Interviewer: The target is a lipocalin-like domain-containing protein from Pseudomonadota, with this sequence: MKLTQTRRLGAAVALATTLLATAATAAEPSLAGTWTLAAADRLKPDGSRARDYGEHPKGRLIIDAQGRYSLQIFNGERLRVASGDKATATPEELASAVIGSSTHYGTVAVDPVAHVLVFRIVGASFANWEGAEQRRKYALTADSLSYQVPTPRPDGSVPISEWRREP

The starting design is a 75-residue minibinder: MSKKKRKKLEKKKDKARDYIDDAKELGAPEENIKKLEKMYKKFEKKLKNGDEKGIDEDIEDLIVMARLAIPNEPR

Computed backbone of the complex, before any changes:
């Protein structure tokens, strides 16, 4: 508060303005790139995590320069079909494959006014997601992207996806 | 019904209970929860009475339906 008006604005404001302009010109990194999944969890109010996609989740997110994306997330501990044959898979094995997968593609962009990512889903592993718009609070650095559902679930938990940029 | 089979079925019943509770906590539609609770109560009664007719299939169906009822969103 008092920092902005003191000093005497000549040199200090110019230096602070230069530093602020330098910080402001450090624009947010591009979303474009290839990203490896680090986590797909629910953040609980007590600070713990529910690991919705297992202890070793697998995933990749590719975003091109035009904001077209392709996203895959898999539970690393989902059941394999013991028979090796889909026709004889048990209901639990099939359910594991369905629940343990979140794949979709479409377009993604930043809404700079609301400061959210906007995903528009074209195709998805669960057909009911197709055509949906998903708005996510996010944080983006040069090597990391995280985004979360803006409204907690009824139990207070918040689904979050965390990604690391591939070199 | 053997003691060993009853114990195994009790563990599966507990698994289904956990999934139903999770689905409820996470906001599954009320009609889905009511259906699952009815199936759960029916299974409890069969287990209590030692009614083994179709009981393995009944609990597997309940577990699967309860697991699938847990809401999720695109991640």
């Amino acid at each position: 508060m008092k920092l902005t008006q003191t000093r005497r604005l000549g040199a200090a404001v110019a230096l602070a303005t230069t530093l602020l302009a330098t910080a402001a010109t450090a624009a947010e990194p591009s979303l474009a790139g290839t990203w490896t999944l680090a986590a797909a969890d629910r953040l609980k109010p007590d600070g713990s995590r529910a690991r919705d996609y297992g202890e070793h989740p697998k995933g990749r997110l590719i975003i091109d320069a035009q904001g077209r994306y392709s996203l895959q997330i898999f539970n690393g501990e989902r059941l394999r079909v013991a028979s090796g044959d889909k026709a004889t898979a048990t209901p639990e094995e099939l359910a594991s494959a369905v629940i343990g997968s979140s794949t979709h593609y479409g377009t993604v962009a930043v809404d700079p006014v609301a400061h959210v990512l906007v995903f528009r889903i074209v195709g998805a592993s669960f057909a009911n997601w197709e055509g949906a718009e998903q708005r996510r609070k996010y944080a983006l650095t040069a090597d990391s992207l995280s985004y979360q559902v803006p409204t907690p679930r009824p139990d207070g938990s918040v689904p979050i996806s965390e990604w690391r940029r591939e070199p | 019904m053997s003691k060993k089979k009853r114990k195994k079925l009790e563990k599966k019943k507990d698994k289904a209970r956990d999934y139903i509770d999770d689905a409820k906590e996470l906001g599954a539609p009320e009609e889905n929860i009511k259906k699952l609770e009815k199936m759960y109560k029916k299974f409890e009664k069969k287990l209590k009475n030692g009614d083994e007719k179709g009981i393995d299939e009944d609990i597997e169906d309940l577990i699967v339906m309860a697991r699938l009822a847990i809401p999720n969103e695109p991640r």

Where does it sit?

Designer: Its helices meet a helical stretch of the target, P91 to I99, while its tail reaches in among the target's strands. All structures and binding effects here are computed, not measured.

Interviewer: In the first trial, are L68P and E73S likely to make the binder stickier?

Designer: No, likely far less sticky. The binder's L68 touches target A95 and I99, and its E73 pairs with target R153. The variant has no reliable pose; proline may disrupt the third helix, and serine lacks the charge.

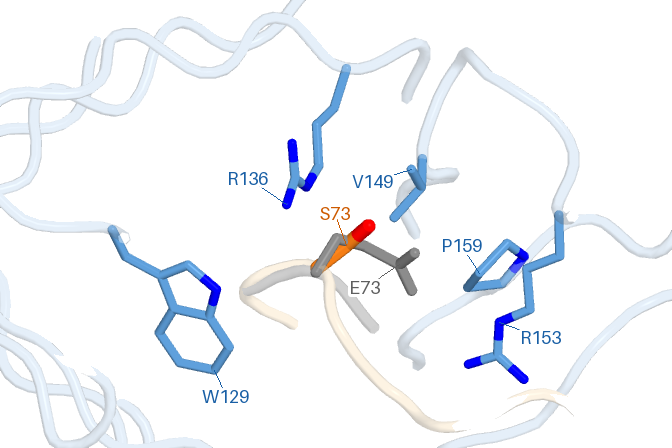
E73S near target R153 and P159, with the old side chain gray, the new orange and target residues blue. Each close-up shows one of several predicted models, with close polar atoms joined by dashes; the description keeps to bonds found in a majority of the models.

Interviewer: Is the R67L, N72Q variant a stronger binder?

Designer: Yes, predicted to be much stronger, and it becomes the current lead. Arginine touches target I99; leucine adds A95 and S96. In the tail, asparagine only grazes the target, whereas the longer glutamine hydrogen-bonds to its Y53 and the backbone of I99 and S101. Either replacement could be responsible.

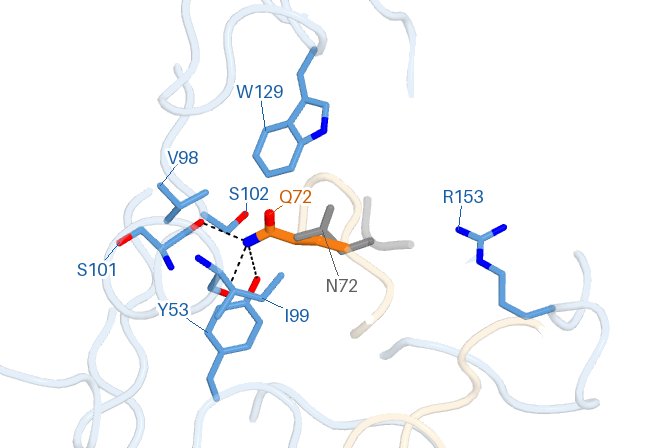
N72Q among target Y53, I99, S101 and W129.

Interviewer: Would Y19H with E73K be a gain or a loss for that lead?

Designer: A predicted loss. Histidine in the first helix drops tyrosine's hydrogen bond to target E92. Lysine forfeits salt bridges to target R42 and R153, which probably repel it.

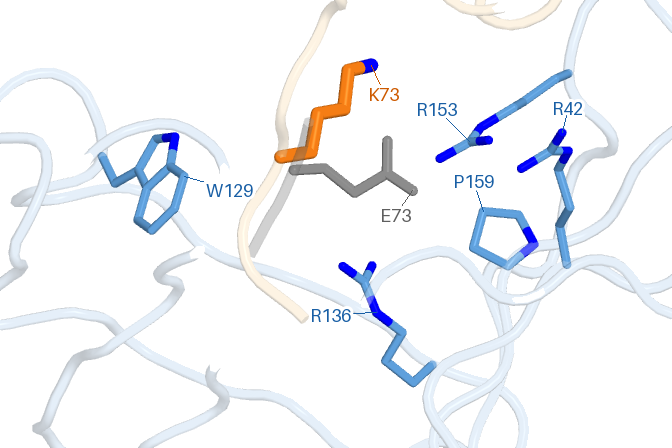
E73K near target R42 and R153.

Interviewer: Is binding diminished in the L67S, P74E variant?

Designer: Yes, sharply, as modelled. Serine only brushes the target helix that leucine rests against. The tail's proline nestles among target H104, I121, W129 and Q134; glutamate loses H104 and may be too polar there.

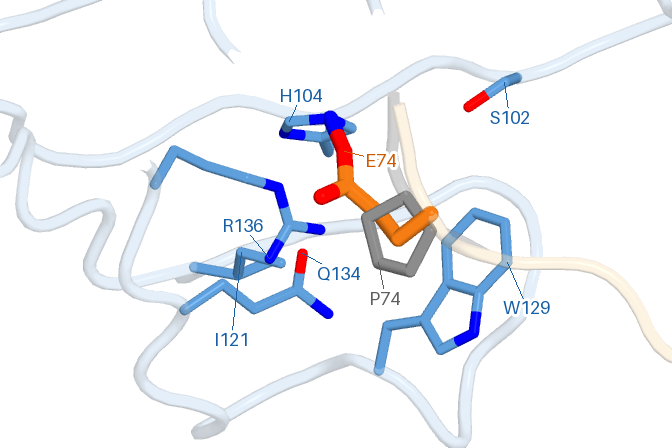
P74E among target H104, I121, W129 and Q134.

Interviewer: Would the binder bind better or worse after E73Y and P74E?

Designer: Far worse, by prediction. Tyrosine still touches target R42 and R153 but cannot form salt bridges. Of proline's target partners, glutamate keeps only W129.

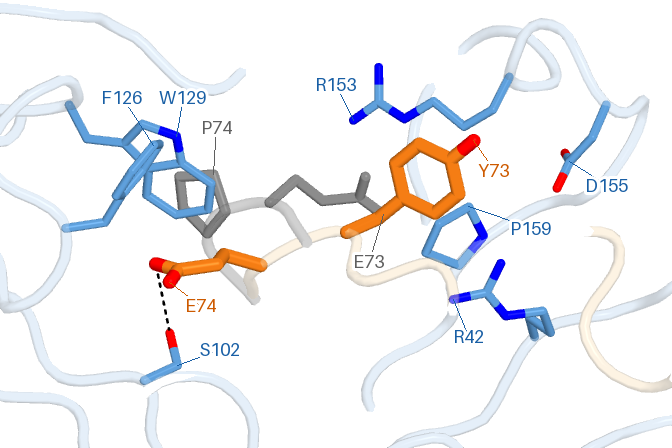
E73Y and P74E near target R42, W129 and R153.

Interviewer: Tell me plainly whether Q72F with P74K helps or harms binding.

Designer: It harms predicted binding. Phenylalanine adds target V98 and F126 but sacrifices glutamine's hydrogen bonds, while lysine loses target H104 and I121. The extra nonpolar contact apparently cannot compensate.

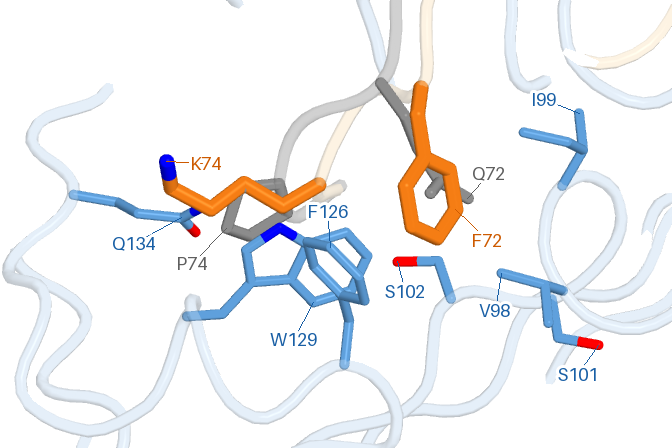
Q72F and P74K near target V98, F126 and W129.

Interviewer: Are L67F and E73K likely to make the binder stickier?

Designer: No, likely much less sticky. With no dependable pose, the new contacts are unknown, though reversing the charge beside target R42 and R153 is a plausible cause.

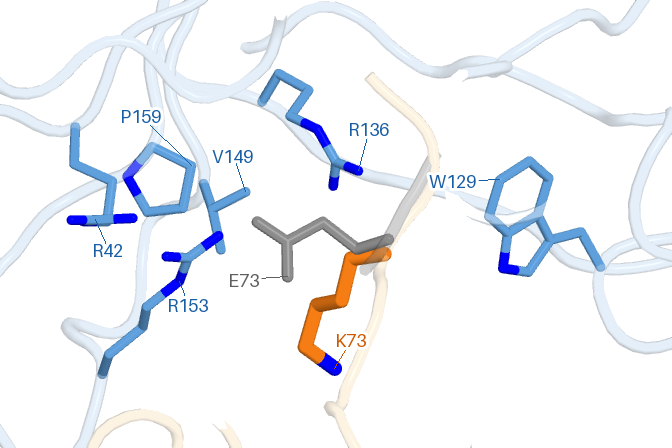
E73K with target R42, R153 and P159.

Interviewer: Is the Y19V, P74V variant a stronger binder?

Designer: No, it is computed to be far weaker. Tyrosine's hydrogen bond to target E92 disappears. The tail's valine keeps most of proline's contacts but misses target I121, and may hold the loop less firmly.

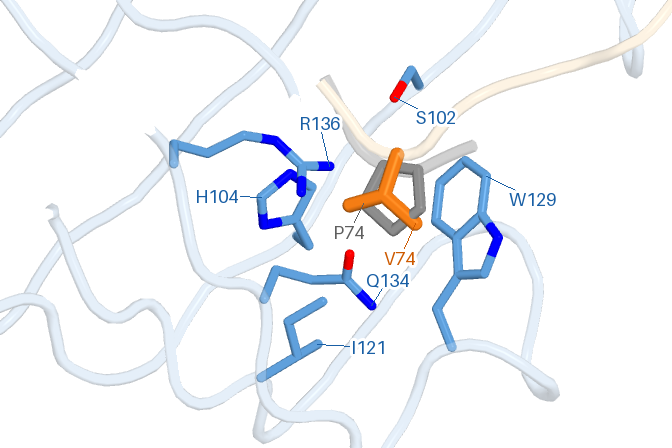
P74V among target H104, I121 and W129.

Interviewer: Would L67F with R75V be a gain or a loss?

Designer: A large predicted loss. Phenylalanine misses target S96. The binder's terminal arginine pairs with target D52 and hydrogen-bonds to the backbone of D41 and I160; short, uncharged valine does neither.

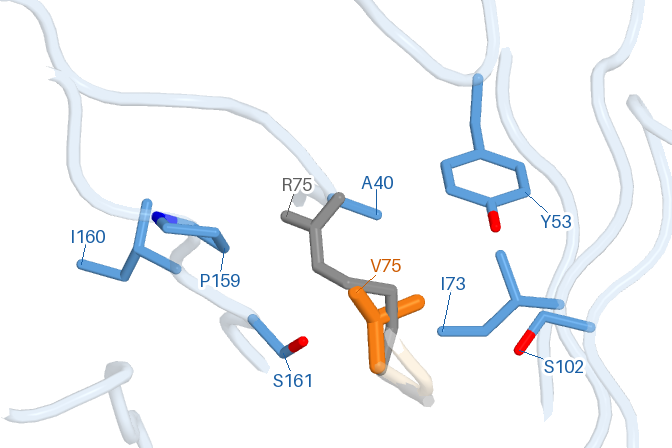
R75V among target Y53, I73 and I160.

Interviewer: Is binding diminished with E25G and L68K?

Designer: Yes, greatly, in the prediction. Glycine loses glutamate's salt bridge and backbone hydrogen bond to target K44, and may loosen the first helix. Lysine gives up leucine's nonpolar contact with target A95.

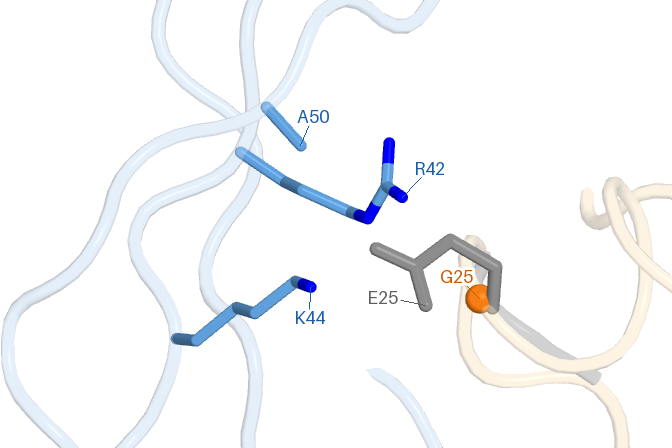
E25G near target R42, K44 and A50.

Interviewer: Would it bind better or worse after E25K and E73D?

Designer: Worse, as modelled. Lysine leaves target K44 for D155, perhaps through charge repulsion. Aspartate keeps the salt bridge to target R153 but misses R42, suggesting that length matters alongside charge.

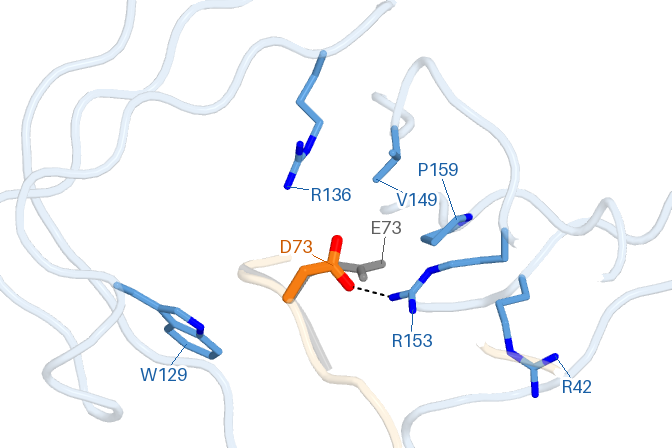
E73D near target R42 and R153.

Interviewer: Tell me plainly whether K15R with L68F helps or harms.

Designer: It helps predicted binding, and both replacements join the current lead. Arginine in the first helix preserves lysine's salt bridge to target E92. Phenylalanine keeps target A95 and also reaches V98, although binder L67 loses target S96 and I99. The larger ring may suit this nonpolar patch, but neither replacement is tested alone.

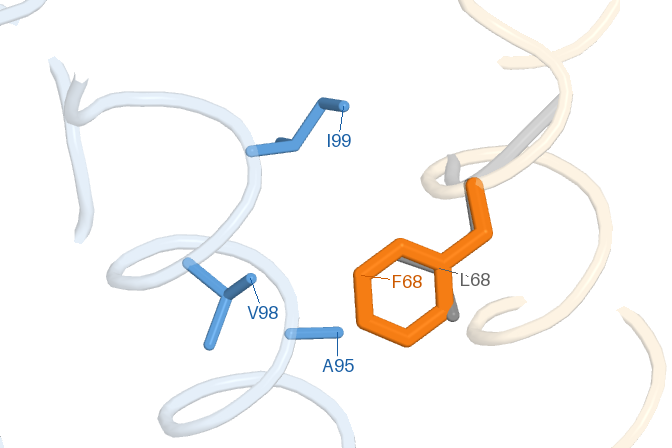
L68F beside target A95, V98 and I99.

Interviewer: Are E25I and E60Y likely to make this lead stickier?

Designer: No, likely far less sticky. Isoleucine loses the backbone hydrogen bond to target K44 and the contact with A50. In the third helix, tyrosine gives up glutamate's contact with target P91 and finds no steady substitute.

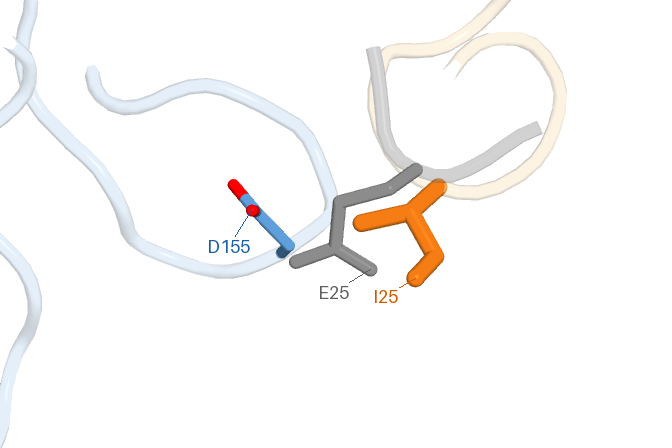
E25I near target D155, with the old binder overlaid on the new pose.

Interviewer: Is the E60Q, E73S variant a stronger binder?

Designer: No, it is expected to be much weaker. Glutamine still touches target P91, so suspicion falls on serine, which loses the salt bridges to target R42 and R153.

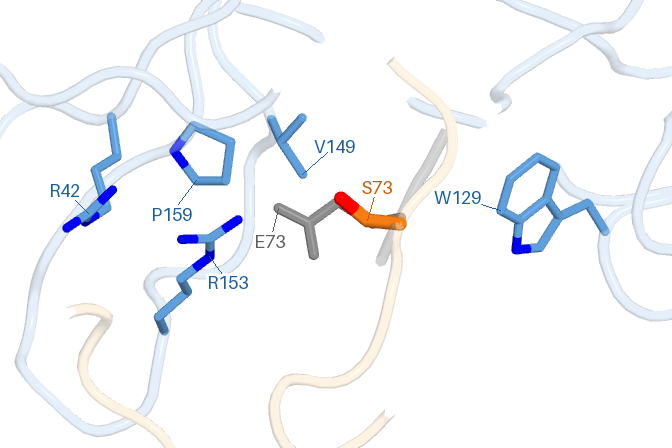
E73S near target R42, R153 and P159.

Interviewer: Would R15K with P74S be a gain or a loss?

Designer: A large computed loss. Lysine retains the salt bridge to target E92. Serine hydrogen-bonds to target Q134 but loses H104 and I121, probably a poor exchange for proline's snug fit.

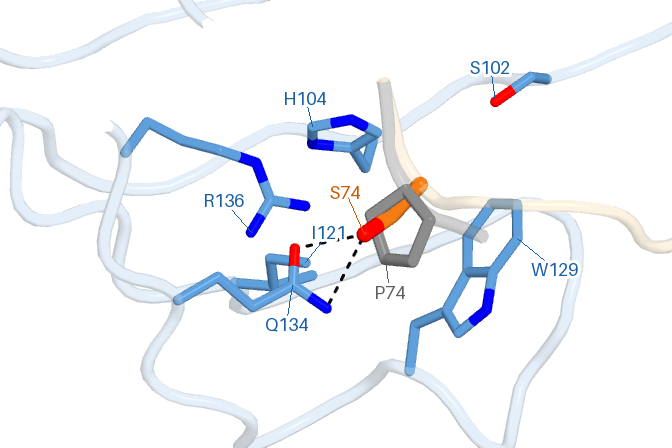
P74S among target H104, I121 and Q134.

Interviewer: Is binding diminished in the V64A, R75L variant?

Designer: Yes, predicted binding falls. The smaller alanine in the third helix loses target A95. Leucine finds nonpolar contacts, including target I73, but lacks arginine's salt bridge to D52 and hydrogen bonds to D41 and I160.

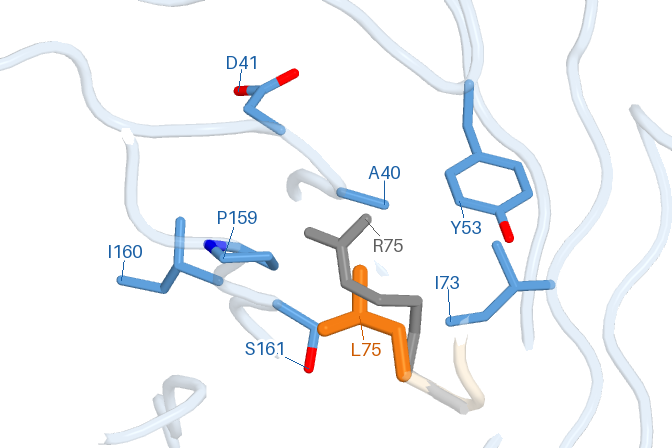
R75L among target D41, I73 and I160.

Interviewer: Would it bind better or worse after E25D and I70L?

Designer: Worse, by prediction. Aspartate forms a salt bridge with target K44, while its backbone hydrogen bond shifts to R42. Leucine loses isoleucine's contact with target I99, and binder Q72 loses its hydrogen bonds, hinting that the tail shifts.

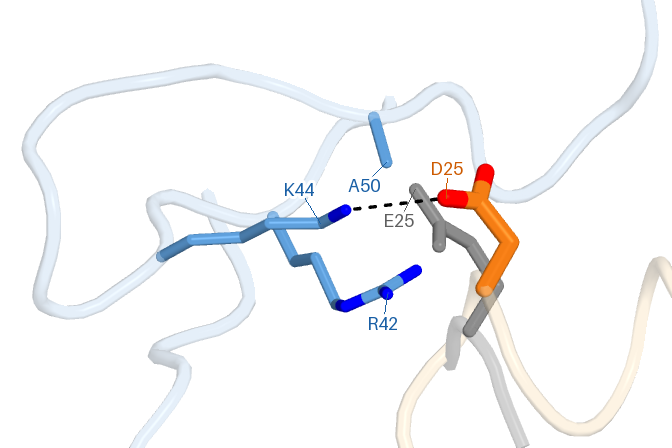
E25D near target R42, K44 and A50.

Interviewer: Which design is best overall?

Designer: The one carrying K15R, R67L, L68F and N72Q. It has a confidently modelled interface and is predicted to bind far better than the start: MSKKKRKKLEKKKDRARDYIDDAKELGAPEENIKKLEKMYKKFEKKLKNGDEKGIDEDIEDLIVMALFAIPQEPR

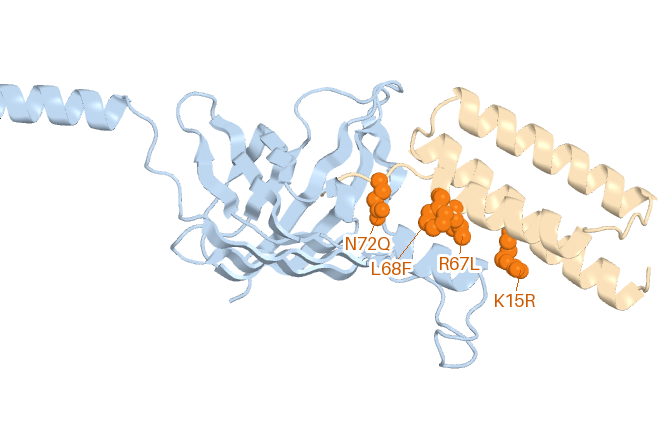
The final complex, with the target pale blue, the binder pale orange and side chains that differ from the start as orange spheres.

Interviewer: What does this target want from a binder?

Designer: The predictions favor a closely fitted tail. That means binder I70 against target I99, glutamine at 72 for hydrogen bonds, and glutamate at 73 to reach both target R42 and R153. They also favor proline at 74 against target H104, I121 and W129, and arginine at 75 for target D52 and the nearby backbone.

On the binder's helices, they favor nonpolar V64, L67 and F68 around target A95, arginine at 15 and tyrosine at 19 facing target E92, and glutamate at 25 beside target K44.

Because the replacements come in pairs, each preference is an inference. Still, the predictions argue against shortening, neutralizing or reversing the binder's acid at 73, replacing its P74, making 72 or 75 nonpolar, or putting proline or polar side chains at 67 and 68.